Designing a minibinder against a Bacteroidales XRE family regulator

The target is an XRE family transcriptional regulator from Bacteroidales, or possibly one domain of it.

Target sequence: MIRETISPVQNAGTQMSQEEKSWLNHSQMIANAMSARMKELGMTQKMLAEKMNCTQQYISKILKGRENLSLEAISKIENALYIHFLQMDE

The starting binder has 91 residues: SKKEAAAEMIERSEKIIKKLKKKAKPEFAKDFAKMERLAEIVKEKFKKGKLTDEEAAFYAFLFSKFLKKVNPKVYEEQKDFLNSLEEIFSQ

Computed backbone of the complex, before any changes:
């Protein structure tokens, strides 16, 4: 089989940058923590969406662990689920 | 060492936050307030010997997102340092 020539358009941006690896890894961690906490609280995706004033579709996307979340989104998740990734030790 | 990396992270991020705040656009006020609070939490936990590797890595990640949002030029200057921190704290 002959080697296909990759056009600049086809291959542009397929290689993950260090920045992309970082937020993807942490987004997966956040999604896992969200899922676990929702189970503990008996909170459905619909209930969480209402609490965060967003769509259930958006919650579903976040839970897949592939969203590049903003600082604001992360804060809203922490507040809605009573999760604190960084907090004072008391 | 991880302790030396954490100390440098805390010191450098505090200096950068303070310097950038002097000319910060009003639209970033909440971002600065959040990062100042997080920096203090990390600093206090570090002083008590209670800052975990996971917490340090997450702080570096949040600080990177902050920098990229509020000052992309400074983010580019610091990104290699910040990436090395995440690598160190993941070991």
């Amino acid at each position: 089989m002959i080697r296909e020539t990759i056009s600049p358009v086809q291959n542009a941006g397929t290689q993950m940058s260090q920045e992309e690896k970082s937020w993807l890894n942490h987004s997966q961690m956040i999604a896992n923590a969200m899922s676990a906490r929702m189970k503990e609280l008996g909170m459905t995706q619909k209930m969480l969406a209402e609490k965060m004033n967003c769509t259930q579709q958006y919650i579903s996307k976040i839970l897949k662990g592939r969203e590049n979340l903003s600082l604001e989104a992360i804060s809203k998740i922490e507040n809605a689920l009573y999760i604190h990734f960084l907090q004072m030790d008391e | 060492s991880k302790k030396e990396a954490a100390a440098e992270m805390i010191e450098r991020s505090e200096k950068i936050i303070k310097k950038l705040k002097k000319k910060a656009k009003p639209e970033f006020a909440k971002d600065f307030a959040k990062m100042e609070r997080l920096a203090e939490i990390v600093k206090e936990k570090f002083k008590k010997g209670k800052l975990t590797d996971e917490e340090a890595a997450f702080y570096a990640f949040l600080f990177s997102k902050f920098l990229k949002k509020v000052n992309p030029k400074v983010y580019e200057e610091q990104k290699d340092f910040l990436n090395s921190l995440e690598e160190i704290f993941s070991q």

The site spans two helical stretches of the target, Q18 to I30 and L71 to E78, and the loop residues N68 to S70 and F85 to D89. The binder faces it with helices 2, 3 and 4. All structures and effects on binding are computed estimates, untested by experiment. Each variant changes binder positions in the parent sequence, the best design so far, and is compared with that parent.

The first variant changes K to F at position 45 in helix 2 and Y to R at position 59 in helix 3. K45 hydrogen-bonds to the backbone of target Q87, and Y59 packs against target L86. If these changes are made, binding is likely to be far poorer. No reliable complex emerges, perhaps because phenylalanine cannot donate that bond and arginine brings charge beside a leucine.

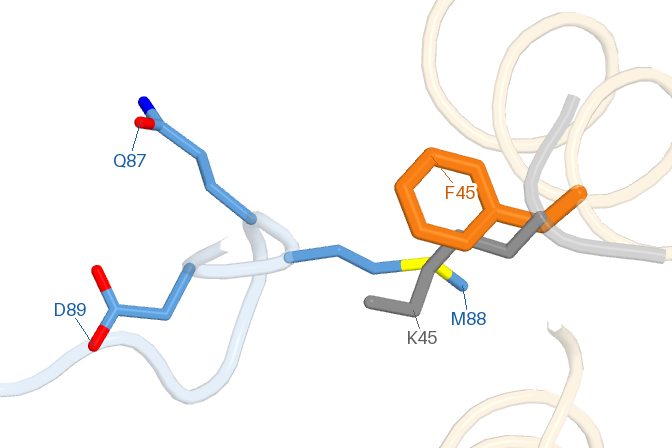
K to F at position 45 near target Q87, M88 and D89, with the old side chain gray, the new one orange and target residues blue. Dashes in these pictures mark polar contacts in a single prediction; the text goes by what most predictions agree on, which may be fewer bonds.

Next come K to R at position 45 and K to N at position 68 in helix 3, where the lysine forms a salt bridge with target E19. In short, binding is likely worse. R45 only grazes target Q87, N68 of the binder has no stable partner, and binder K50 loses its bridge to target D89. Keeping the charge at 45 does not preserve the hydrogen bond.

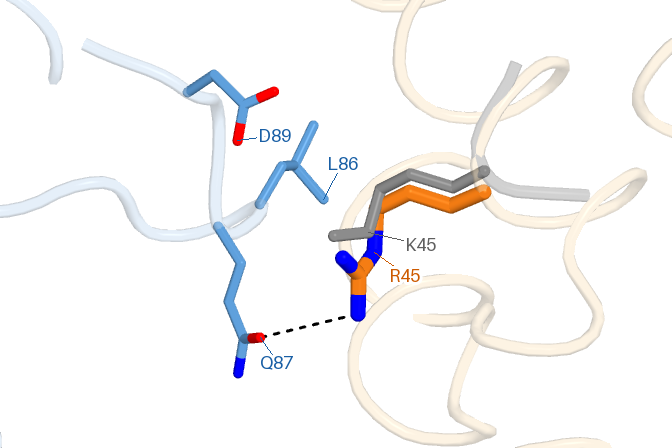
K to R at position 45, with target L86, Q87 and D89.

Another variant changes K to H at loop position 50, which pairs with target D89, and E to F at position 55 in helix 3, which lies against target L86. The pair makes predicted binding much weaker. The model finds no dependable placement, so the cause is unclear.

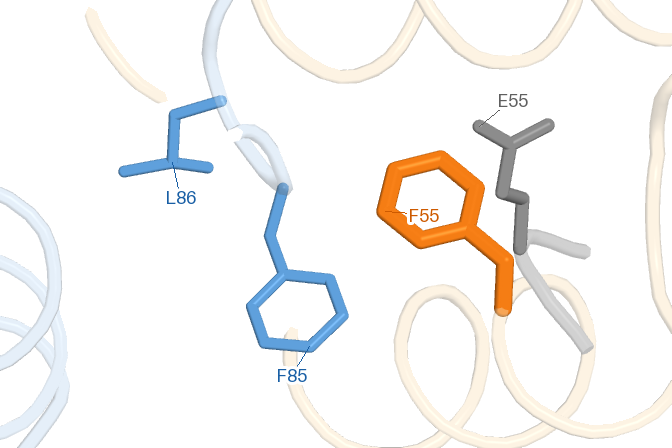
E to F at position 55, with target F85 and L86.

In helix 2, M to F at position 35 accompanies E to K at position 40. M35 has no lasting target contact, and E40 brushes target M88. This variant behaves as an improved binder in the model and becomes the parent sequence. F35 reaches target L71 while K40 stays clear, so added hydrophobic packing is a plausible explanation.

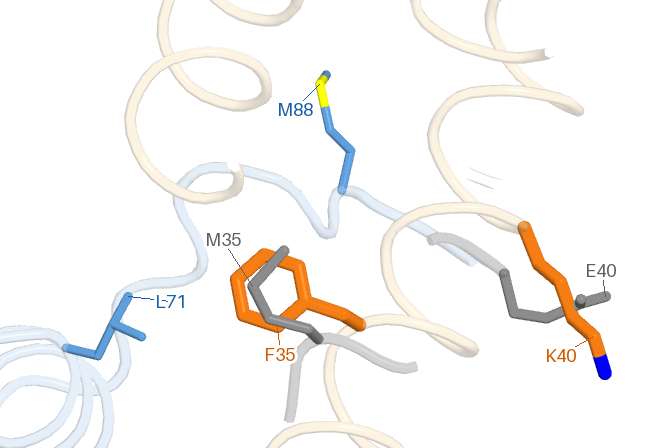
M to F at position 35 and E to K at position 40, with target L71 and M88.

Also in helix 2 are K to Y at position 34, which hydrogen-bonds to target S75, and L to K at position 38, which rests on target L86. With these changes, binding is likely to be better, and both are carried forward. Y34 covers target L71, S75 and E78 and hydrogen-bonds to E78. K38 still packs on target L86, bonds to its backbone and forms a salt bridge with E78. Both side chains combine a nonpolar body with a polar tip, which seems to suit this mixed surface. Binder F66 gains contact with target L71 as F35 loses it.

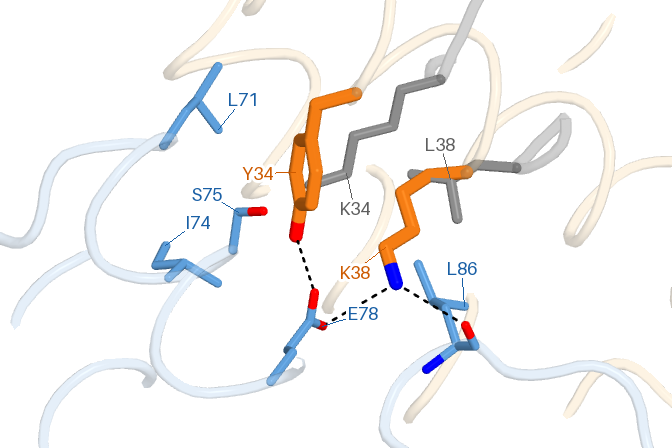
K to Y at position 34 and L to K at position 38, with target L71, I74, S75, E78 and L86.

In helix 3, A to D at position 57 joins K to Q at position 65. A57 hardly reaches target H26, while K65 hydrogen-bonds to target N68 and the L69 backbone and packs on S70 and L71. The verdict is likely better binding, and this becomes the parent sequence. D57 hydrogen-bonds to target H26, Q65 keeps the lysine's bonds without its charge, and binder K30 and D31 now meet target E72. These added contacts may account for the gain.

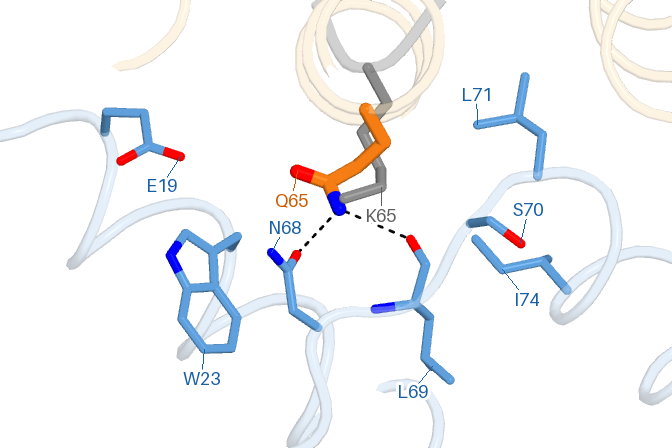
K to Q at position 65, with target N68, L69, S70 and L71.

The following variant has E to Y at position 55, now only skimming target L86 and Q87, and E to N at position 86 in helix 4, which touches target S22. These leave predicted binding about the same, and the parent stands. Y55 packs on target L86 and bonds to the Q87 backbone, and N86 touches target Q18 and S22. Extra contacts evidently need not bring a gain.

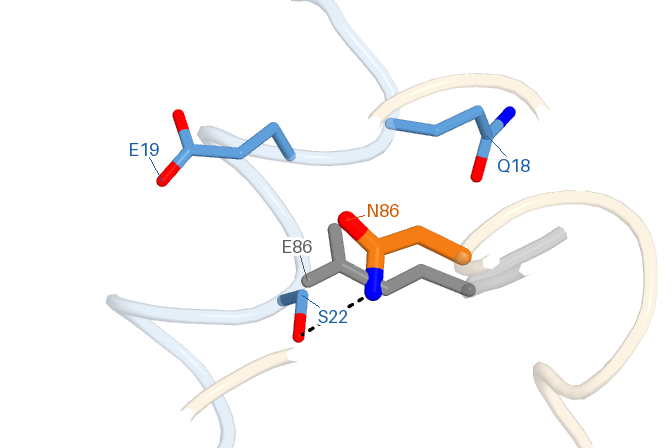
E to N at position 86, with target Q18, E19 and S22.

I to N at position 41 in helix 2 is paired with K to N at position 68. I41 lies across target L86, Q87 and M88, and K68 bridges to target E19. The variant is modeled as a severely compromised binder. N41 bonds to the target L86 backbone but packs only on M88, and the E19 bridge and the K30 and D31 contacts with target E72 disappear. A new hydrogen bond apparently cannot offset these losses.

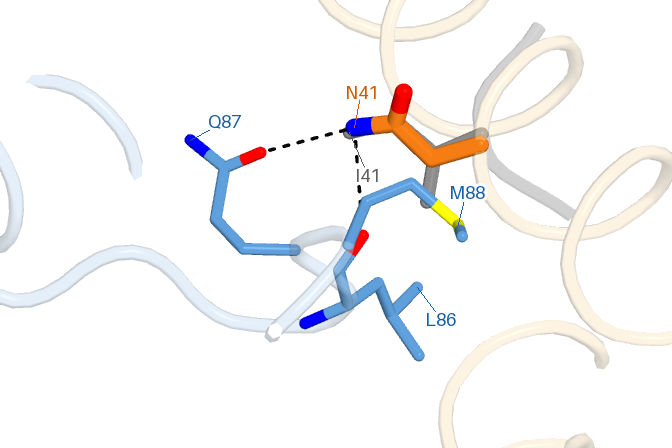
I to N at position 41, with target L86, Q87 and M88.

F to L at position 58 in helix 3 comes with E to R at position 87 in helix 4. F58 packs against target H26, M29, F85 and L86, and E87 against target Q18. If both are made, binding is likely to be comparable, so the parent is retained. L58 keeps these partners except H26, and R87 still touches Q18. A smaller hydrophobic residue seems tolerable here, although binder F61 loses target I30 and I74.

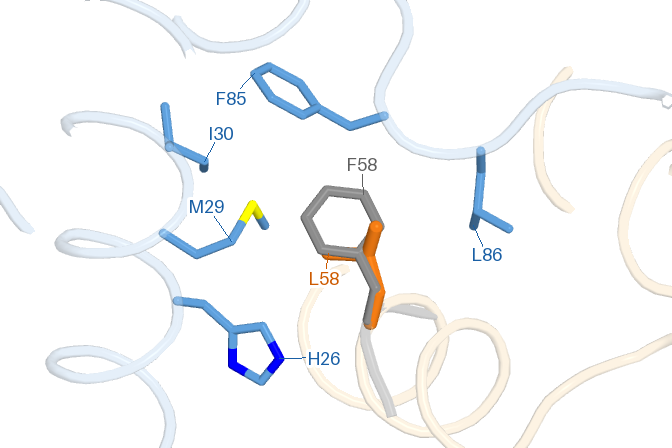
F to L at position 58, with target H26, M29, I30, F85 and L86.

K to L at position 38 is combined with Y to L at position 75 in helix 4. K38 engages target E78 and L86, whereas Y75 scarcely meets target E19. In brief, binding is likely far worse. L38 keeps only the packing on L86, L75 has no steady partner, and the K30 and D31 contacts with target E72 go. The lysine's polar bonds are probably missed.

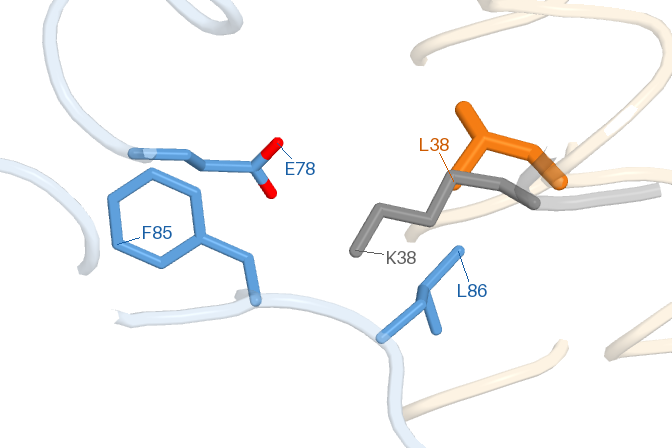
K to L at position 38, with target E78, F85 and L86.

Helix 3 next receives L to K at position 62, which packs on target L71, and Q to L at position 65, which bonds to target N68 and L69. Together they make expected binding much weaker. No trustworthy complex forms, plausibly because a charge now faces a hydrophobic patch and a nonpolar side chain faces polar groups.

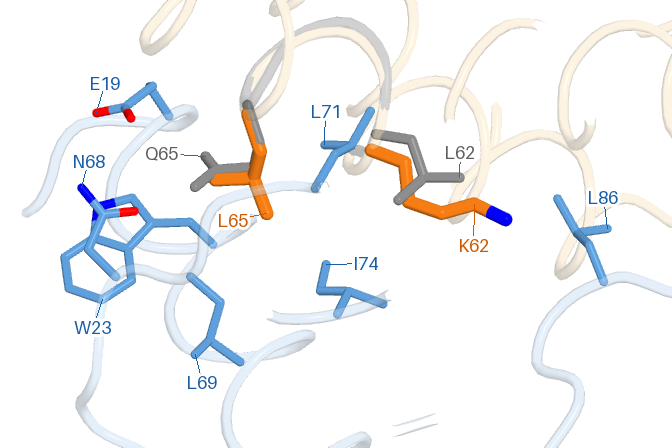
Q to L at position 65 and L to K at position 62, overlaid on the parent's pose, with target N68, L69 and L71.

V to K at position 42 in helix 2 and L to E at position 62 replace residues touching target L86 and L71, respectively. The result is predicted to be a badly compromised binder. Its placement is uncertain, but burying charges against leucines would be costly.

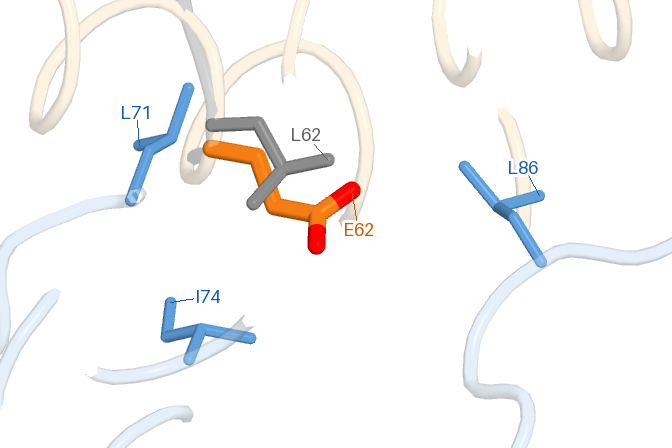
L to E at position 62, overlaid on the parent's pose, with target L71, I74 and L86.

E to M at position 55 and Q to M at position 65 replace a marginal contact with target L86 and Q87 and the bonds to target N68 and L69. With these changes, binding is likely to be much poorer. M55 packs on target L86 and M65 on target S70, L71 and I74, but binder K30 and D31 leave target E72. Packing appears a poor substitute for hydrogen bonds at 65.

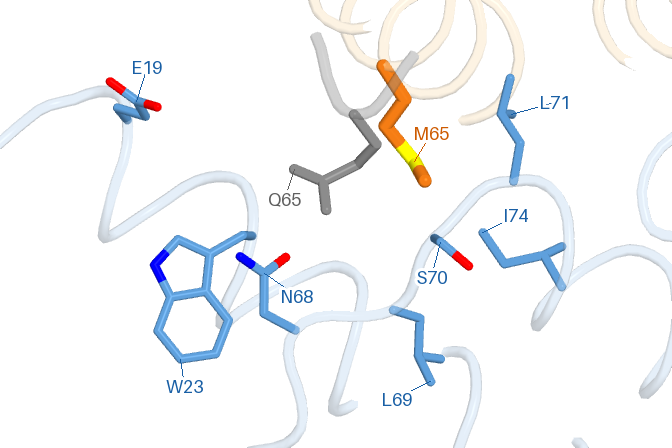
Q to M at position 65, with target N68, L69, S70, L71 and I74.

F to L at position 58 returns, now with Y to M at position 75. The old residues touch the target patch around M29 and, faintly, target E19. Put briefly, binding is likely worse. L58 keeps the phenylalanine's partners, M75 has none that last, and K30 and D31 again lose target E72. Since L58 was tolerated earlier, suspicion falls on position 75, though its slight contact explains little.

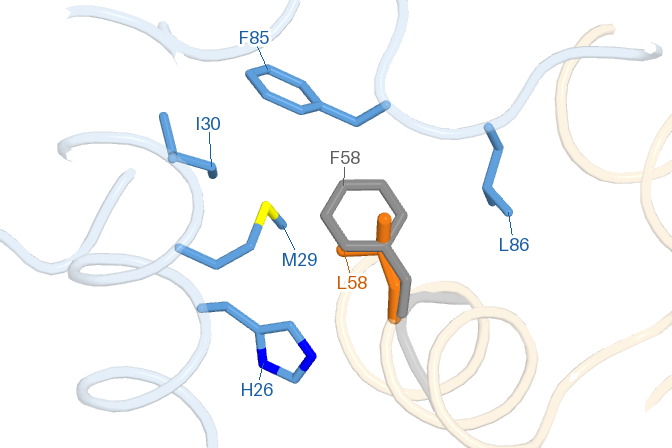
F to L at position 58, with target H26, M29, I30, F85 and L86.

K to L at position 30 in helix 2, which lies against target E72, accompanies Q to D at position 65, the partner of target N68 and L69. These make modeled binding far weaker. No convincing arrangement is found. Aspartate is shorter than glutamine and cannot donate a hydrogen bond, which may contribute.

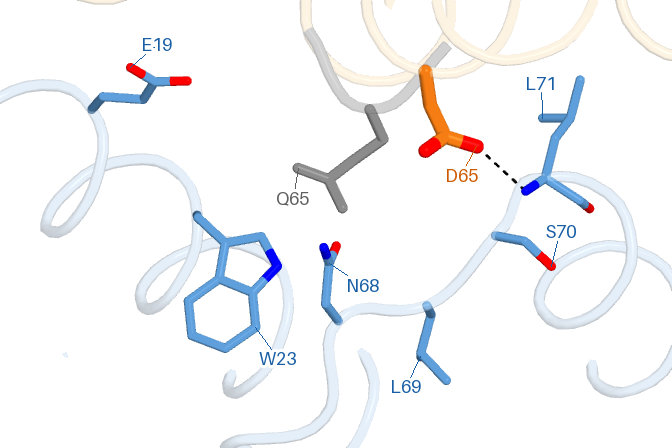
Q to D at position 65, with target N68, L69, S70 and L71.

Helix 2 then takes D to G at position 31 and K to H at position 45. D31 bonds to the backbone of target L71 and E72, despite the nearby like charge, and K45 bonds to target Q87 and packs on M88. The variant is expected to be a heavily compromised binder. G31 only brushes L71, H45 keeps the bond but not the packing, and the salt bridges rearrange. Glycine may both remove an anchor and loosen the helix.

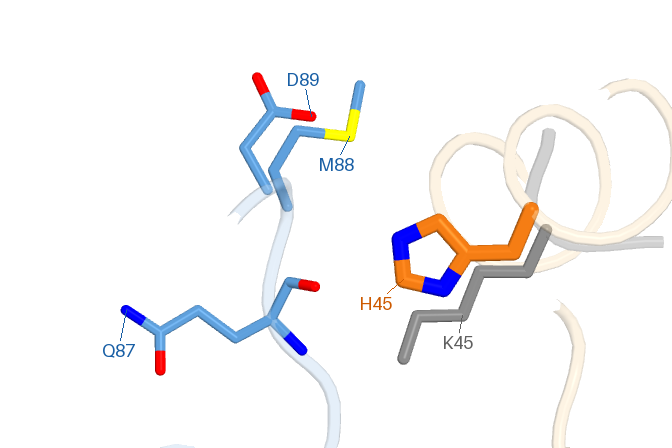
K to H at position 45, with target Q87, M88 and D89.

Y to E at position 34 comes with E to K at position 87. Y34 covers target L71, I74, S75 and E78, and E87 touches target Q18. If these are made, binding is likely to be far poorer. The model cannot place the binder confidently. Position 34 is the likelier cause, since arginine was tolerated at 87 and glutamate at 34 would face target E78.

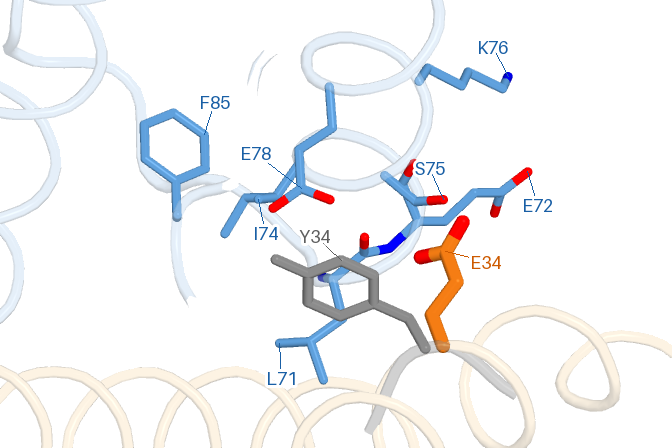
Y to E at position 34, overlaid on the parent's pose, with target L71, I74, S75 and E78.

R to E at position 37 in helix 2, which grazes target S75, is paired with K to F at position 38, the partner of target E78 and L86. In summary, binding is likely much worse. E37 makes no stable contact, and F38 packs on target L71, E78 and L86 without the lysine's polar bonds. K30 and D31 also lose target E72. Removing positive charge near this acidic surface probably hurts.

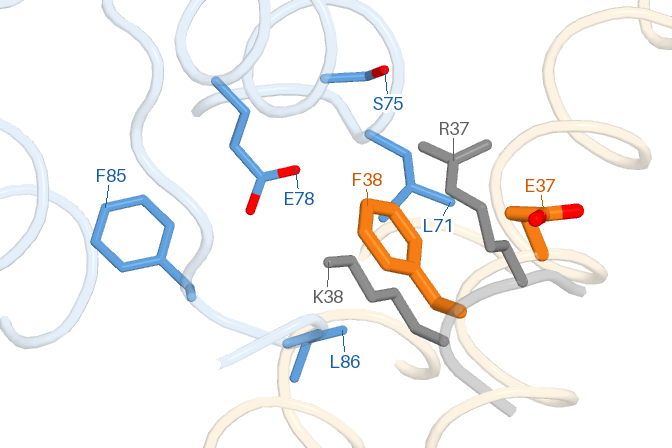
K to F at position 38 and R to E at position 37, with target L71, S75, E78 and L86.

The best design carries Y34, F35, K38, K40, D57 and Q65. It is predicted to bind far better than the start, through a confidently modeled interface in which F35 again touches target L71.

Final sequence: SKKEAAAEMIERSEKIIKKLKKKAKPEFAKDFAYFERKAKIVKEKFKKGKLTDEEADFYAFLFSQFLKKVNPKVYEEQKDFLNSLEEIFSQ

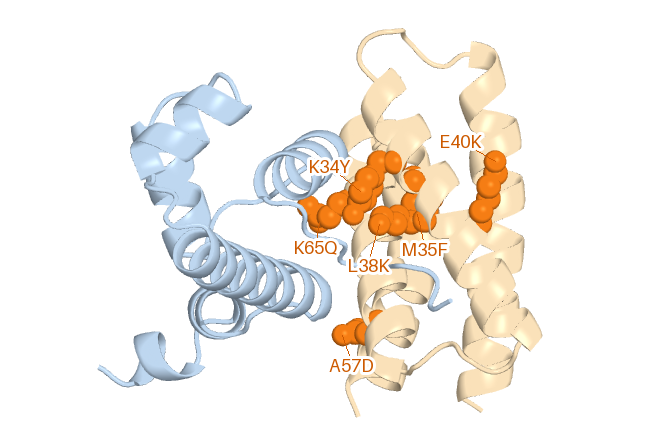
The final complex, with the target pale blue, the binder pale orange and side chains that differ from the start as orange spheres.

Because the changes came in pairs, individual roles remain inferences. The predictions favor a hydrophobic center, with binder I41, V42, F58 and Y59 around target L86, F35, L62 and F66 on target L71, and F61 against target W23 and I30. Around it they favor specific polar partners: Y34 and K38 for target E78, K45 for the target Q87 backbone, D57 for target H26, Q65 for target N68 and L69, K68 for target E19, and K30 and D31 beside target E72. Positions 86 and 87 of the binder appear more forgiving. The predictions argue against charges at 42 or 62, an acid at 34 or 65, replacing Y75, and trading the polar bonds at 38 or 65 for hydrophobic bulk.